Student: The target is a putative anti-sigma factor antagonist from Brachyspira: MAIEFNDAYISIVPEANLCSSEEIYRFANESEEAASIRMPIVILDLKNTKEINSAGIAKILKLYKNLQALKIKLYMMNLNADVEPILKNLLLTYLITKIESVKDLDL

The starting nanobody, numbered sequentially like the target, is: EVQLVESGGGLVQPGRSLTLSCAASGSTSGYLSMGWYRQAPGKQRELVAAILSDVLIYADSVKGRFTISRDNAKNSIYLQMNSLRPEDTALYYCARIPLSPTTRTYWGQGTQVTVSS

The two are predicted to dock like this:
């Protein structure tokens, strides 16, 4: 797992797609670890994710709900051209703010 | 299998209010994402408001004027539309958006809202 730390945020960077059972299980574990650190911001960086299925989408939604309960803000970035329309159609881009760069955050 | 029935549309003067209702029937476990879309003549259908996993989403053009709500006991969602403007004139559709990239959105028949003096 590639996690980037600073004073205000943690990034979750899945290494692959979010389709296979192994990929989704790994993402779920990384998500729980990121939430446990309790930084005020989590960034889901999807630069390596070219495909996502319904199970992967469900885990992103679970991540959002867990972070919302902890008062942690979730952003996402680097949505692949094949993934972004799927997330938009399912309203996840309205639920989870897309940023172009960490510099867009008011830190 | 999911059926959506909208009601509550009509002709109203600017500044007045309407409440739209959408009753869902046919079973699916979990209405995780339901909402209202609208389509004016000659324009593309656009999101108005939605409930996604208990989070309320509004288009910028309706924030502060419209309120979406849900009654789980009646399998229904509602859209309270206050301070209506002529640009709100449209056919309003209820939608059920499955949490799956391979399953199509379910649409109601639509209910017409006309705001005109």
């Amino acid at each position: 797992m590639a996690i980037e730390f600073n004073d205000a945020y943690i990034s979750i960077v899945p290494e692959a797609n979010l389709c296979s059972s192994e990929e989704i299980y790994r993402f779920a574990n990384e998500s729980e670890e990121a939430a446990s650190i309790r930084m005020p911001i989590v960034i889901l960086d999807l630069k390596n994710t070219k495909e996502i299925n319904s199970a992967g989408i469900a885990k992103i939604l679970k991540l959002y709900k867990n972070l919302q309960a902890l008062k942690i803000k979730l952003y996402m970035m680097n949505l692949n051209a094949d993934v972004e329309p799927i997330l938009k159609n399912l309203l996840l881009t309205y639920l989870i703010t897309k940023i172009e760069s960490v510099k867009d955050l008011d830190l | 299998e999911v059926q959506l029935v909208e009601s509550g549309g009509g002709l109203v003067q600017p500044g007045r209010s309407l409440t739209l209702s959408c009753a869902a029937s046919g079973s699916t476990s979990g209405y995780l994402s339901m909402g209202w879309y609208r389509q004016a003549p000659g324009k593309q259908r656009e999101l108005v408001a939605a409930i996604l996993s208990d989070v309320l989403i509004y288009a910028d053009s309706v924030k502060g004027r419209f309120t979406i709500s849900r009654d789980n006991a009646k399998n229904s969602i509602y859209l309270q539309m206050n301070s209506l403007r002529p640009e709100d004139t449209a056919l309003y559709y209820c939608a059920r958006i499955p949490l799956s990239p391979t399953t199509r959105t379910y649409w109601g028949q639509g209910t017409q809202v006309t705001v005109s003096s």

Tutor: All structures and binding effects here are computed estimates, untested by experiment.

Student: Does the binder swap p.Ser53Gly compromise recognition of the target?

Tutor: Yes, predicted recognition suffers. Ser53 in CDR2 rests against target Leu61, whereas the glycine candidate has no reliable pose, perhaps because its loop is more flexible.

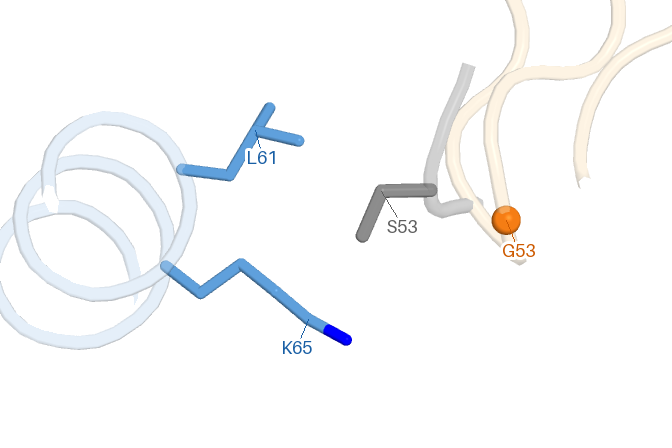
The p.Ser53Gly swap near target Leu61 and Lys65, with the old side chain gray, the new orange and target residues blue. Only one of the repeated predictions is pictured each time, with dashes for its possible hydrogen bonds; the text follows the consensus of the predictions, so the two can differ.

Student: Is p.Ser33Leu predicted to be the better binder?

Tutor: Yes, far better, and it becomes the incumbent. Ser33 in CDR1 has no stable contact, but leucine reaches target Leu90 and Leu91, probably burying their hydrophobic surface. Binder Leu32 and Leu52 also gain contact with target Leu90, though Ile97 loses it.

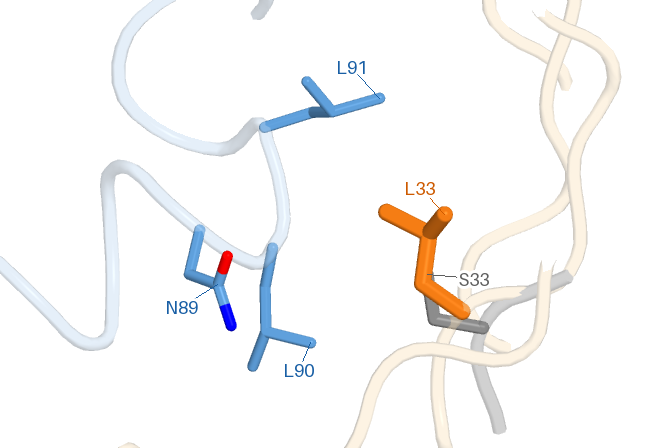
The p.Ser33Leu swap near target Leu90 and Leu91, with the old binder overlaid on the new pose.

Student: Does p.Leu52Trp/p.Ser53Ile enhance binding?

Tutor: No, it greatly reduces predicted binding. Leu52 in CDR2 touches target Leu61, Leu90 and Leu92; tryptophan loses Leu90. Ile53 loses serine's faint touch on target Leu61, and binder Leu32 also sheds contacts. Bulk may be responsible, but neither swap is isolated.

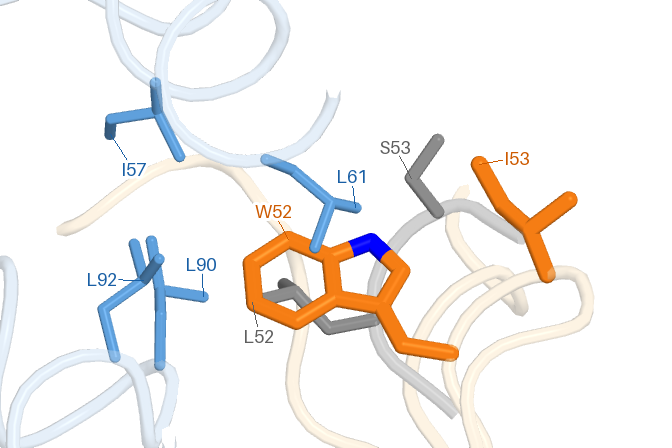
The p.Leu52Trp/p.Ser53Ile swaps near target Leu61, Leu90 and Leu92.

Student: With p.Leu33Ile/p.Ser53Thr, is binding tightened or loosened?

Tutor: Much loosened, by the look of the prediction. Ile33 keeps target Leu90 but loses Leu91, while Thr53, like serine, only grazes target Leu61. Binder Leu32 and Leu52 also leave target Leu90, so altered shape at 33 is a plausible cause.

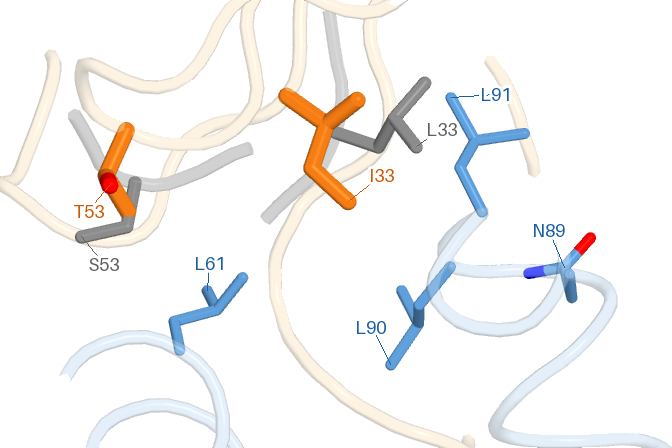
The p.Leu33Ile/p.Ser53Thr swaps near target Leu61, Leu90 and Leu91.

Student: Does p.Leu52Met/p.Leu99Ser tend to improve or spoil binding?

Tutor: It is predicted to spoil it badly. Met52 retains leucine's partners, while Ser99 in CDR3 trades target Asn53 and Ile86 for Ser54. Either lost hydrophobic packing or methionine's flexibility could contribute.

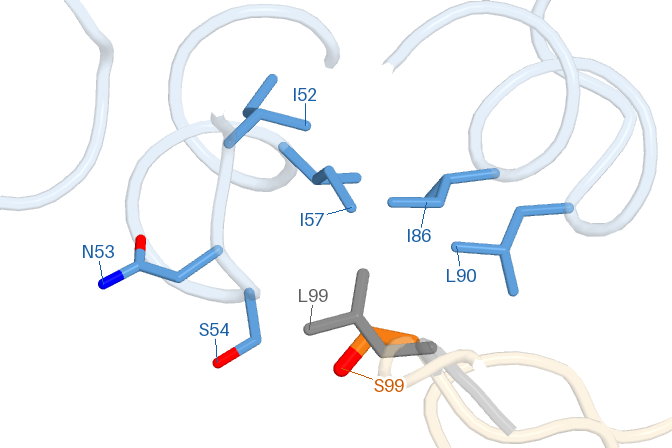
The p.Leu99Ser swap near target Asn53, Ser54 and Ile86.

Student: Does p.Leu33Thr gain or lose affinity compared with the incumbent?

Tutor: It loses a great deal of predicted affinity. Where leucine covers target Leu90 and Leu91, threonine merely brushes Leu91, and binder Leu32 and Leu52 again let go of target Leu90. Threonine seems too short and polar for this patch.

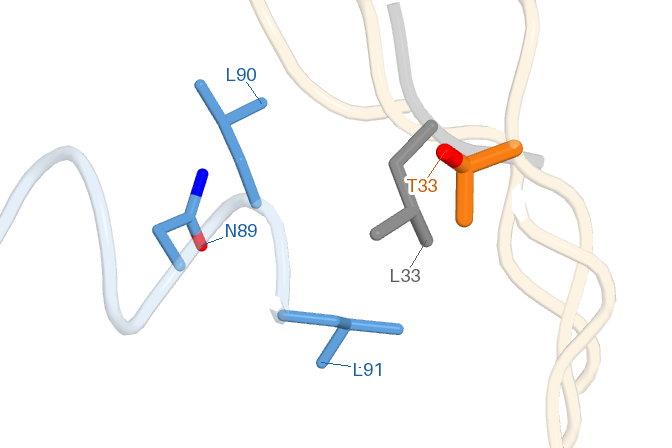
The p.Leu33Thr swap near target Leu90 and Leu91.

Student: Does p.Val55Ile/p.Pro101Asp compromise recognition?

Tutor: No, predicted recognition improves, and both swaps carry forward. Ile55 in CDR2 keeps valine's contacts with target Leu61, Lys65 and Leu95 and adds Tyr64, plausibly through its extra carbon. In CDR3, Asp101 gives up proline's contact with target Ile86, while binder Leu99 trades its packing for a backbone hydrogen bond to target Ser54. Either swap could supply the benefit.

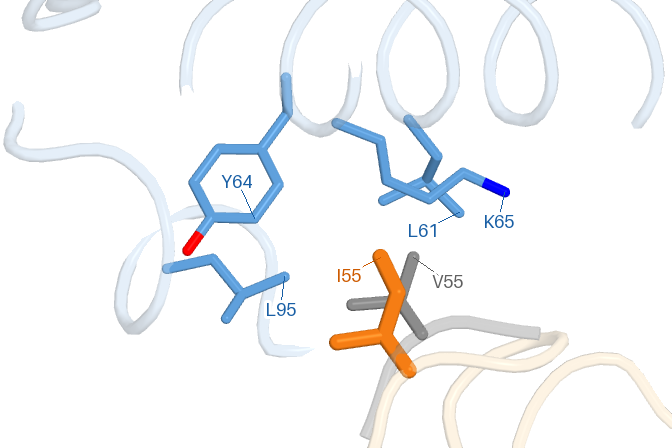
The p.Val55Ile swap near target Leu61, Tyr64, Lys65 and Leu95.

Student: Is p.Leu52Phe/p.Ile55Trp predicted to be the better binder?

Tutor: No, far worse. In the incumbent, Leu52 and Ile55 both meet target Leu61 and nearby residues. Two aromatic replacements may crowd that surface, but the candidate has no trustworthy pose to show it.

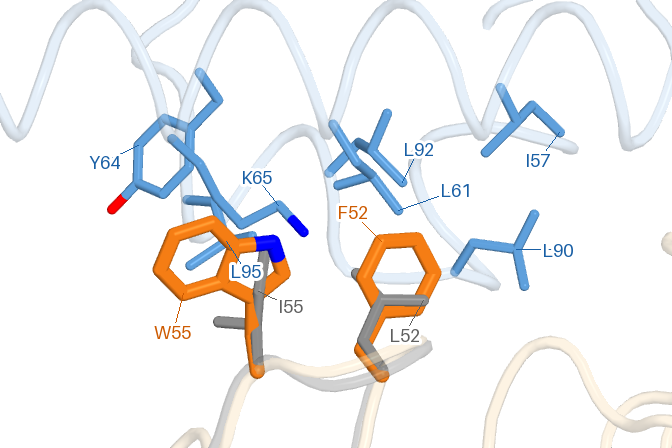
The p.Leu52Phe/p.Ile55Trp swaps overlaid on the earlier pose, near target Leu61, Tyr64 and Leu90.

Student: Does p.Leu32Trp/p.Thr102Ser enhance binding?

Tutor: No, predicted binding is about unaltered, so the incumbent stays. Trp32 in CDR1 adds target Ser54, Ala58 and Leu61 to leucine's partners, Ile57 and Leu90. Ser102 in CDR3 keeps target Leu90, loses Ser54 and Ile57, and gains a backbone hydrogen bond to Asn89. Gains and losses may cancel.

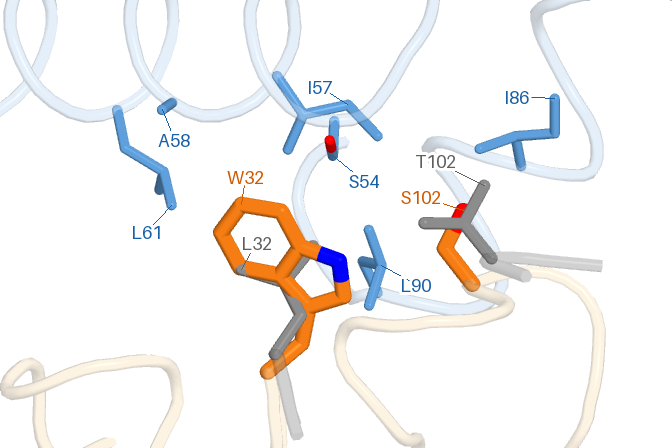
The p.Leu32Trp/p.Thr102Ser swaps near target Ser54, Ile57, Ala58 and Leu90.

Student: With p.Leu32Ile, is binding tightened or loosened?

Tutor: Seemingly neither, in the prediction, and Leu32 stays. Both isomers lie against target Ile57 and Leu90, suggesting that shape matters less here than at binder position 33.

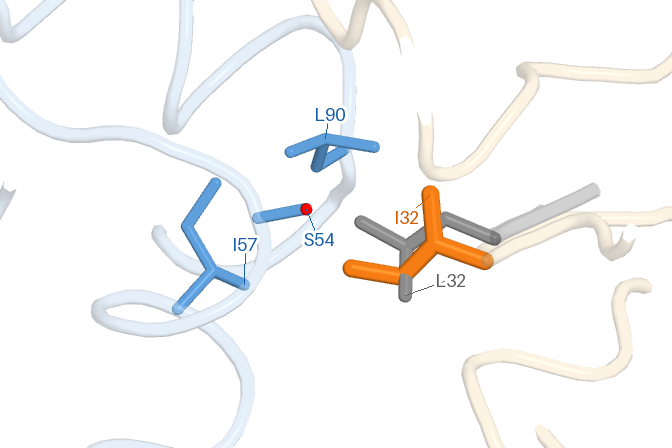
The p.Leu32Ile swap near target Ile57 and Leu90.

Student: Does p.Ala50Tyr/p.Ala59Tyr tend to improve or spoil binding?

Tutor: It is expected to spoil it severely. In CDR2, Ala50 just reaches target Leu91 and Ala59 skims target Tyr94. With tyrosines, no dependable pose emerges, so at least one site probably lacks room for a ring.

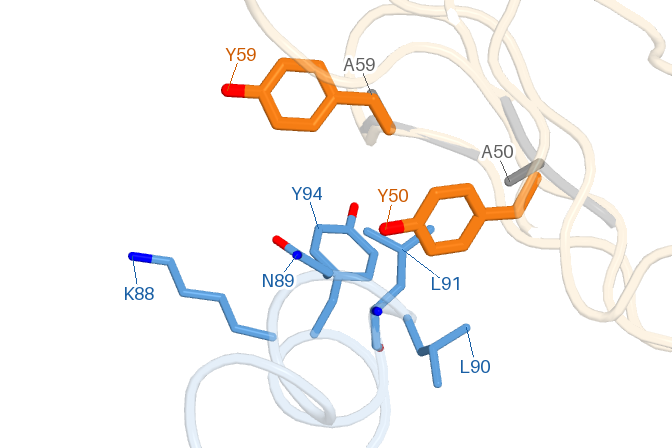
The p.Ala50Tyr/p.Ala59Tyr swaps overlaid on the earlier pose, near target Leu91 and Tyr94.

Student: Does p.Leu32Trp/p.Ile57Phe gain or lose affinity against the incumbent?

Tutor: It loses heavily in modelled affinity. Trp32 adds target Leu61 and Leu92, plus a hydrogen bond to the Leu90 backbone. But binder Ile57 in CDR2 spans target Leu91, Tyr94 and Leu95, and phenylalanine keeps only Tyr94, which binder Leu47 and Tyr58 now release. Since Trp32 is tolerated alongside Ser102, Phe57 is the likelier cause.

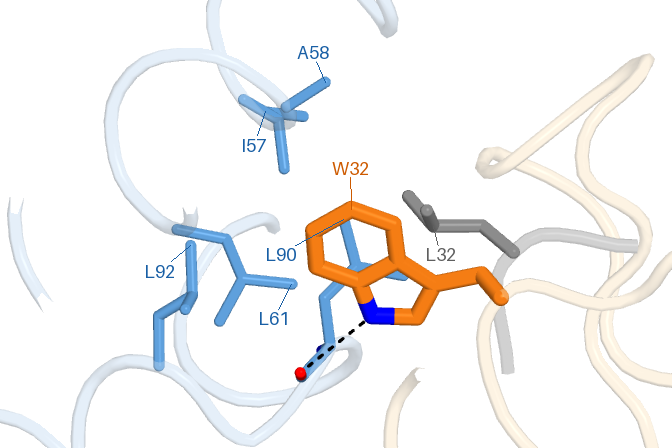
The p.Leu32Trp swap near target Ile57, Leu61, Leu90 and Leu92.

Student: Does p.Leu33Val/p.Thr102Gln compromise recognition?

Tutor: Yes, predicted recognition is compromised. The shorter Val33 holds target Leu90 but misses Leu91. Gln102 exchanges packing against target Ser54 and Ile57 for a backbone hydrogen bond to Asn89. Thinner packing at either site could explain it.

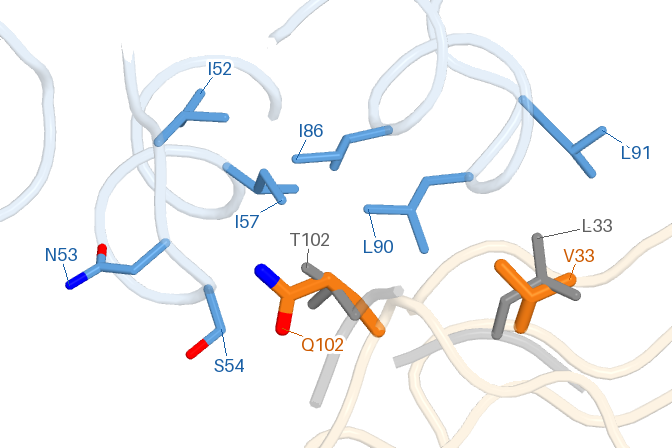
The p.Leu33Val/p.Thr102Gln swaps near target Ser54, Ile57, Leu90 and Leu91.

Student: Is p.Leu99Glu/p.Thr102Ile predicted to be the better binder?

Tutor: Yes, and it becomes the incumbent. Glu99 preserves the backbone hydrogen bond to target Ser54. Ile102 keeps target Ser54 and Leu90, drops Ile57, and adds Asn53 and Ile86. A fully nonpolar side chain plausibly suits that patch, although the swaps' contributions cannot be separated.

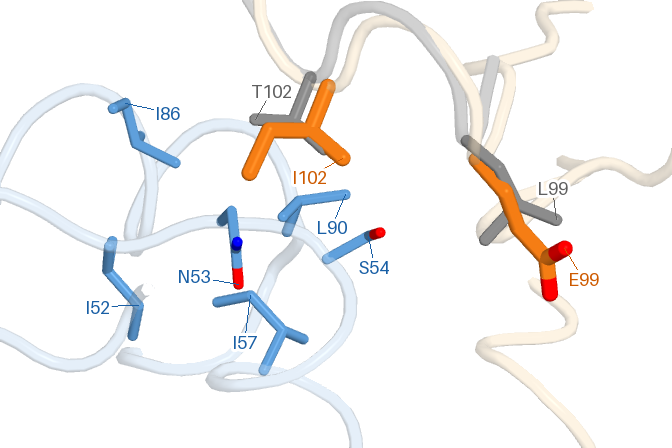
The p.Leu99Glu/p.Thr102Ile swaps near target Asn53, Ser54, Ile86 and Leu90.

Student: Does p.Leu32Phe/p.Ile97Arg enhance binding?

Tutor: No, it sharply reduces predicted binding. Phe32 adds target Ser54 and Ala58, and Arg97 in CDR3 adds a hydrogen bond to the target's Asn89 backbone, but binder Glu99 loses its bond to target Ser54. Placing a charge against target Leu90 may outweigh the gains.

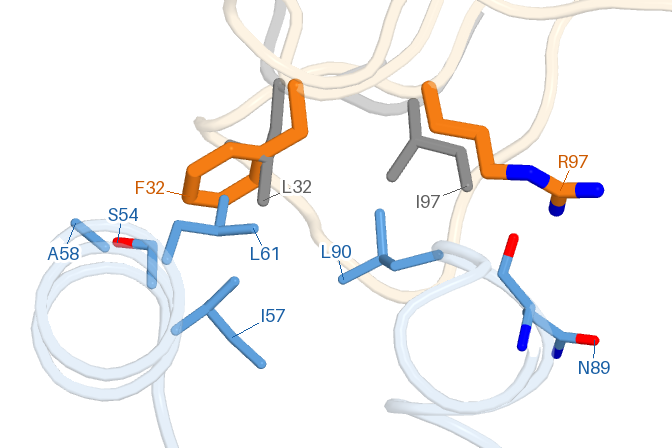
The p.Leu32Phe/p.Ile97Arg swaps near target Ser54, Ala58, Asn89 and Leu90.

Student: With p.Ile97Lys, is binding tightened or loosened?

Tutor: Loosened, according to the prediction. Lysine touches target Asn89 and Leu90 just as isoleucine does, so the contacts do not explain it. A cost for partly burying charge would fit both this and the arginine candidate.

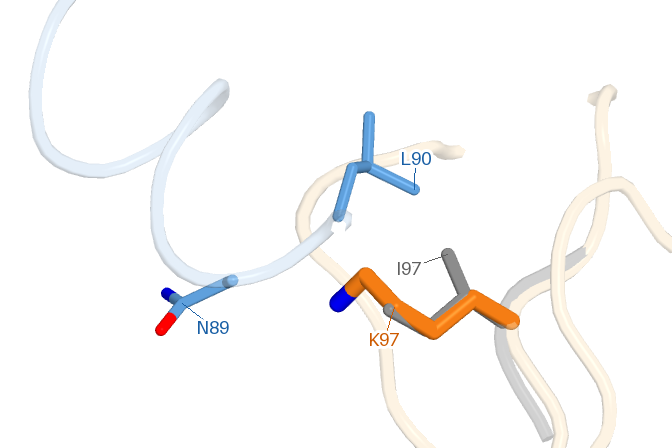
The p.Ile97Lys swap near target Asn89 and Leu90.

Student: Which candidate is best overall?

Tutor: The one carrying p.Ser33Leu/p.Val55Ile/p.Leu99Glu/p.Pro101Asp/p.Thr102Ile, which has a confidently modelled interface and is predicted to bind far better than the start: EVQLVESGGGLVQPGRSLTLSCAASGSTSGYLLMGWYRQAPGKQRELVAAILSDILIYADSVKGRFTISRDNAKNSIYLQMNSLRPEDTALYYCARIPESDITRTYWGQGTQVTVSS

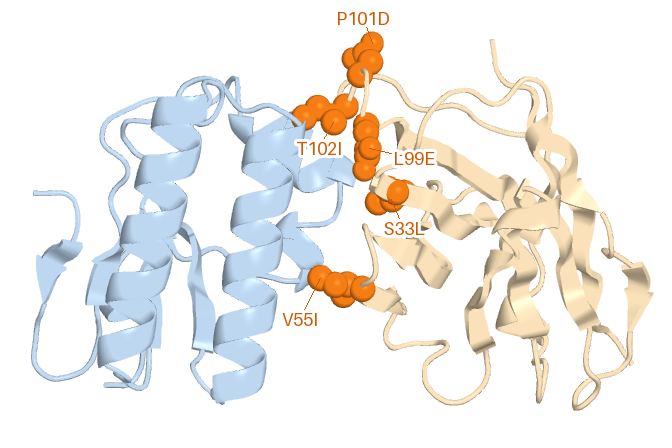
The final complex, with the target pale blue, the binder pale orange and side chains that differ from the start as orange spheres.

Student: What does this target want from a binder?

Tutor: The predictions favor medium-sized aliphatic side chains around target Leu90 and Leu91. Binder Leu33 has the clearest support, joined by leucine or isoleucine at 32, Leu52, Ile97 and Ile102. Binder Ile55 covers target Tyr64 and Leu95, while binder Ile57 and framework Leu47 meet target Leu91 and Tyr94.

Polar contacts complete the fit: a salt bridge from binder Asp54 to target Lys65, backbone hydrogen bonds from binder Tyr58 and Glu99 to target Tyr94 and Ser54 respectively, and a hydrogen bond from binder Thr105 to target Asn89.

On the binder, the predictions argue against short or beta-branched residues at 33, glycine at 53 and positive charge at 97. Aromatic rings at 50, 52, 55, 57 and 59 also look unfavorable, though that evidence comes only from paired swaps.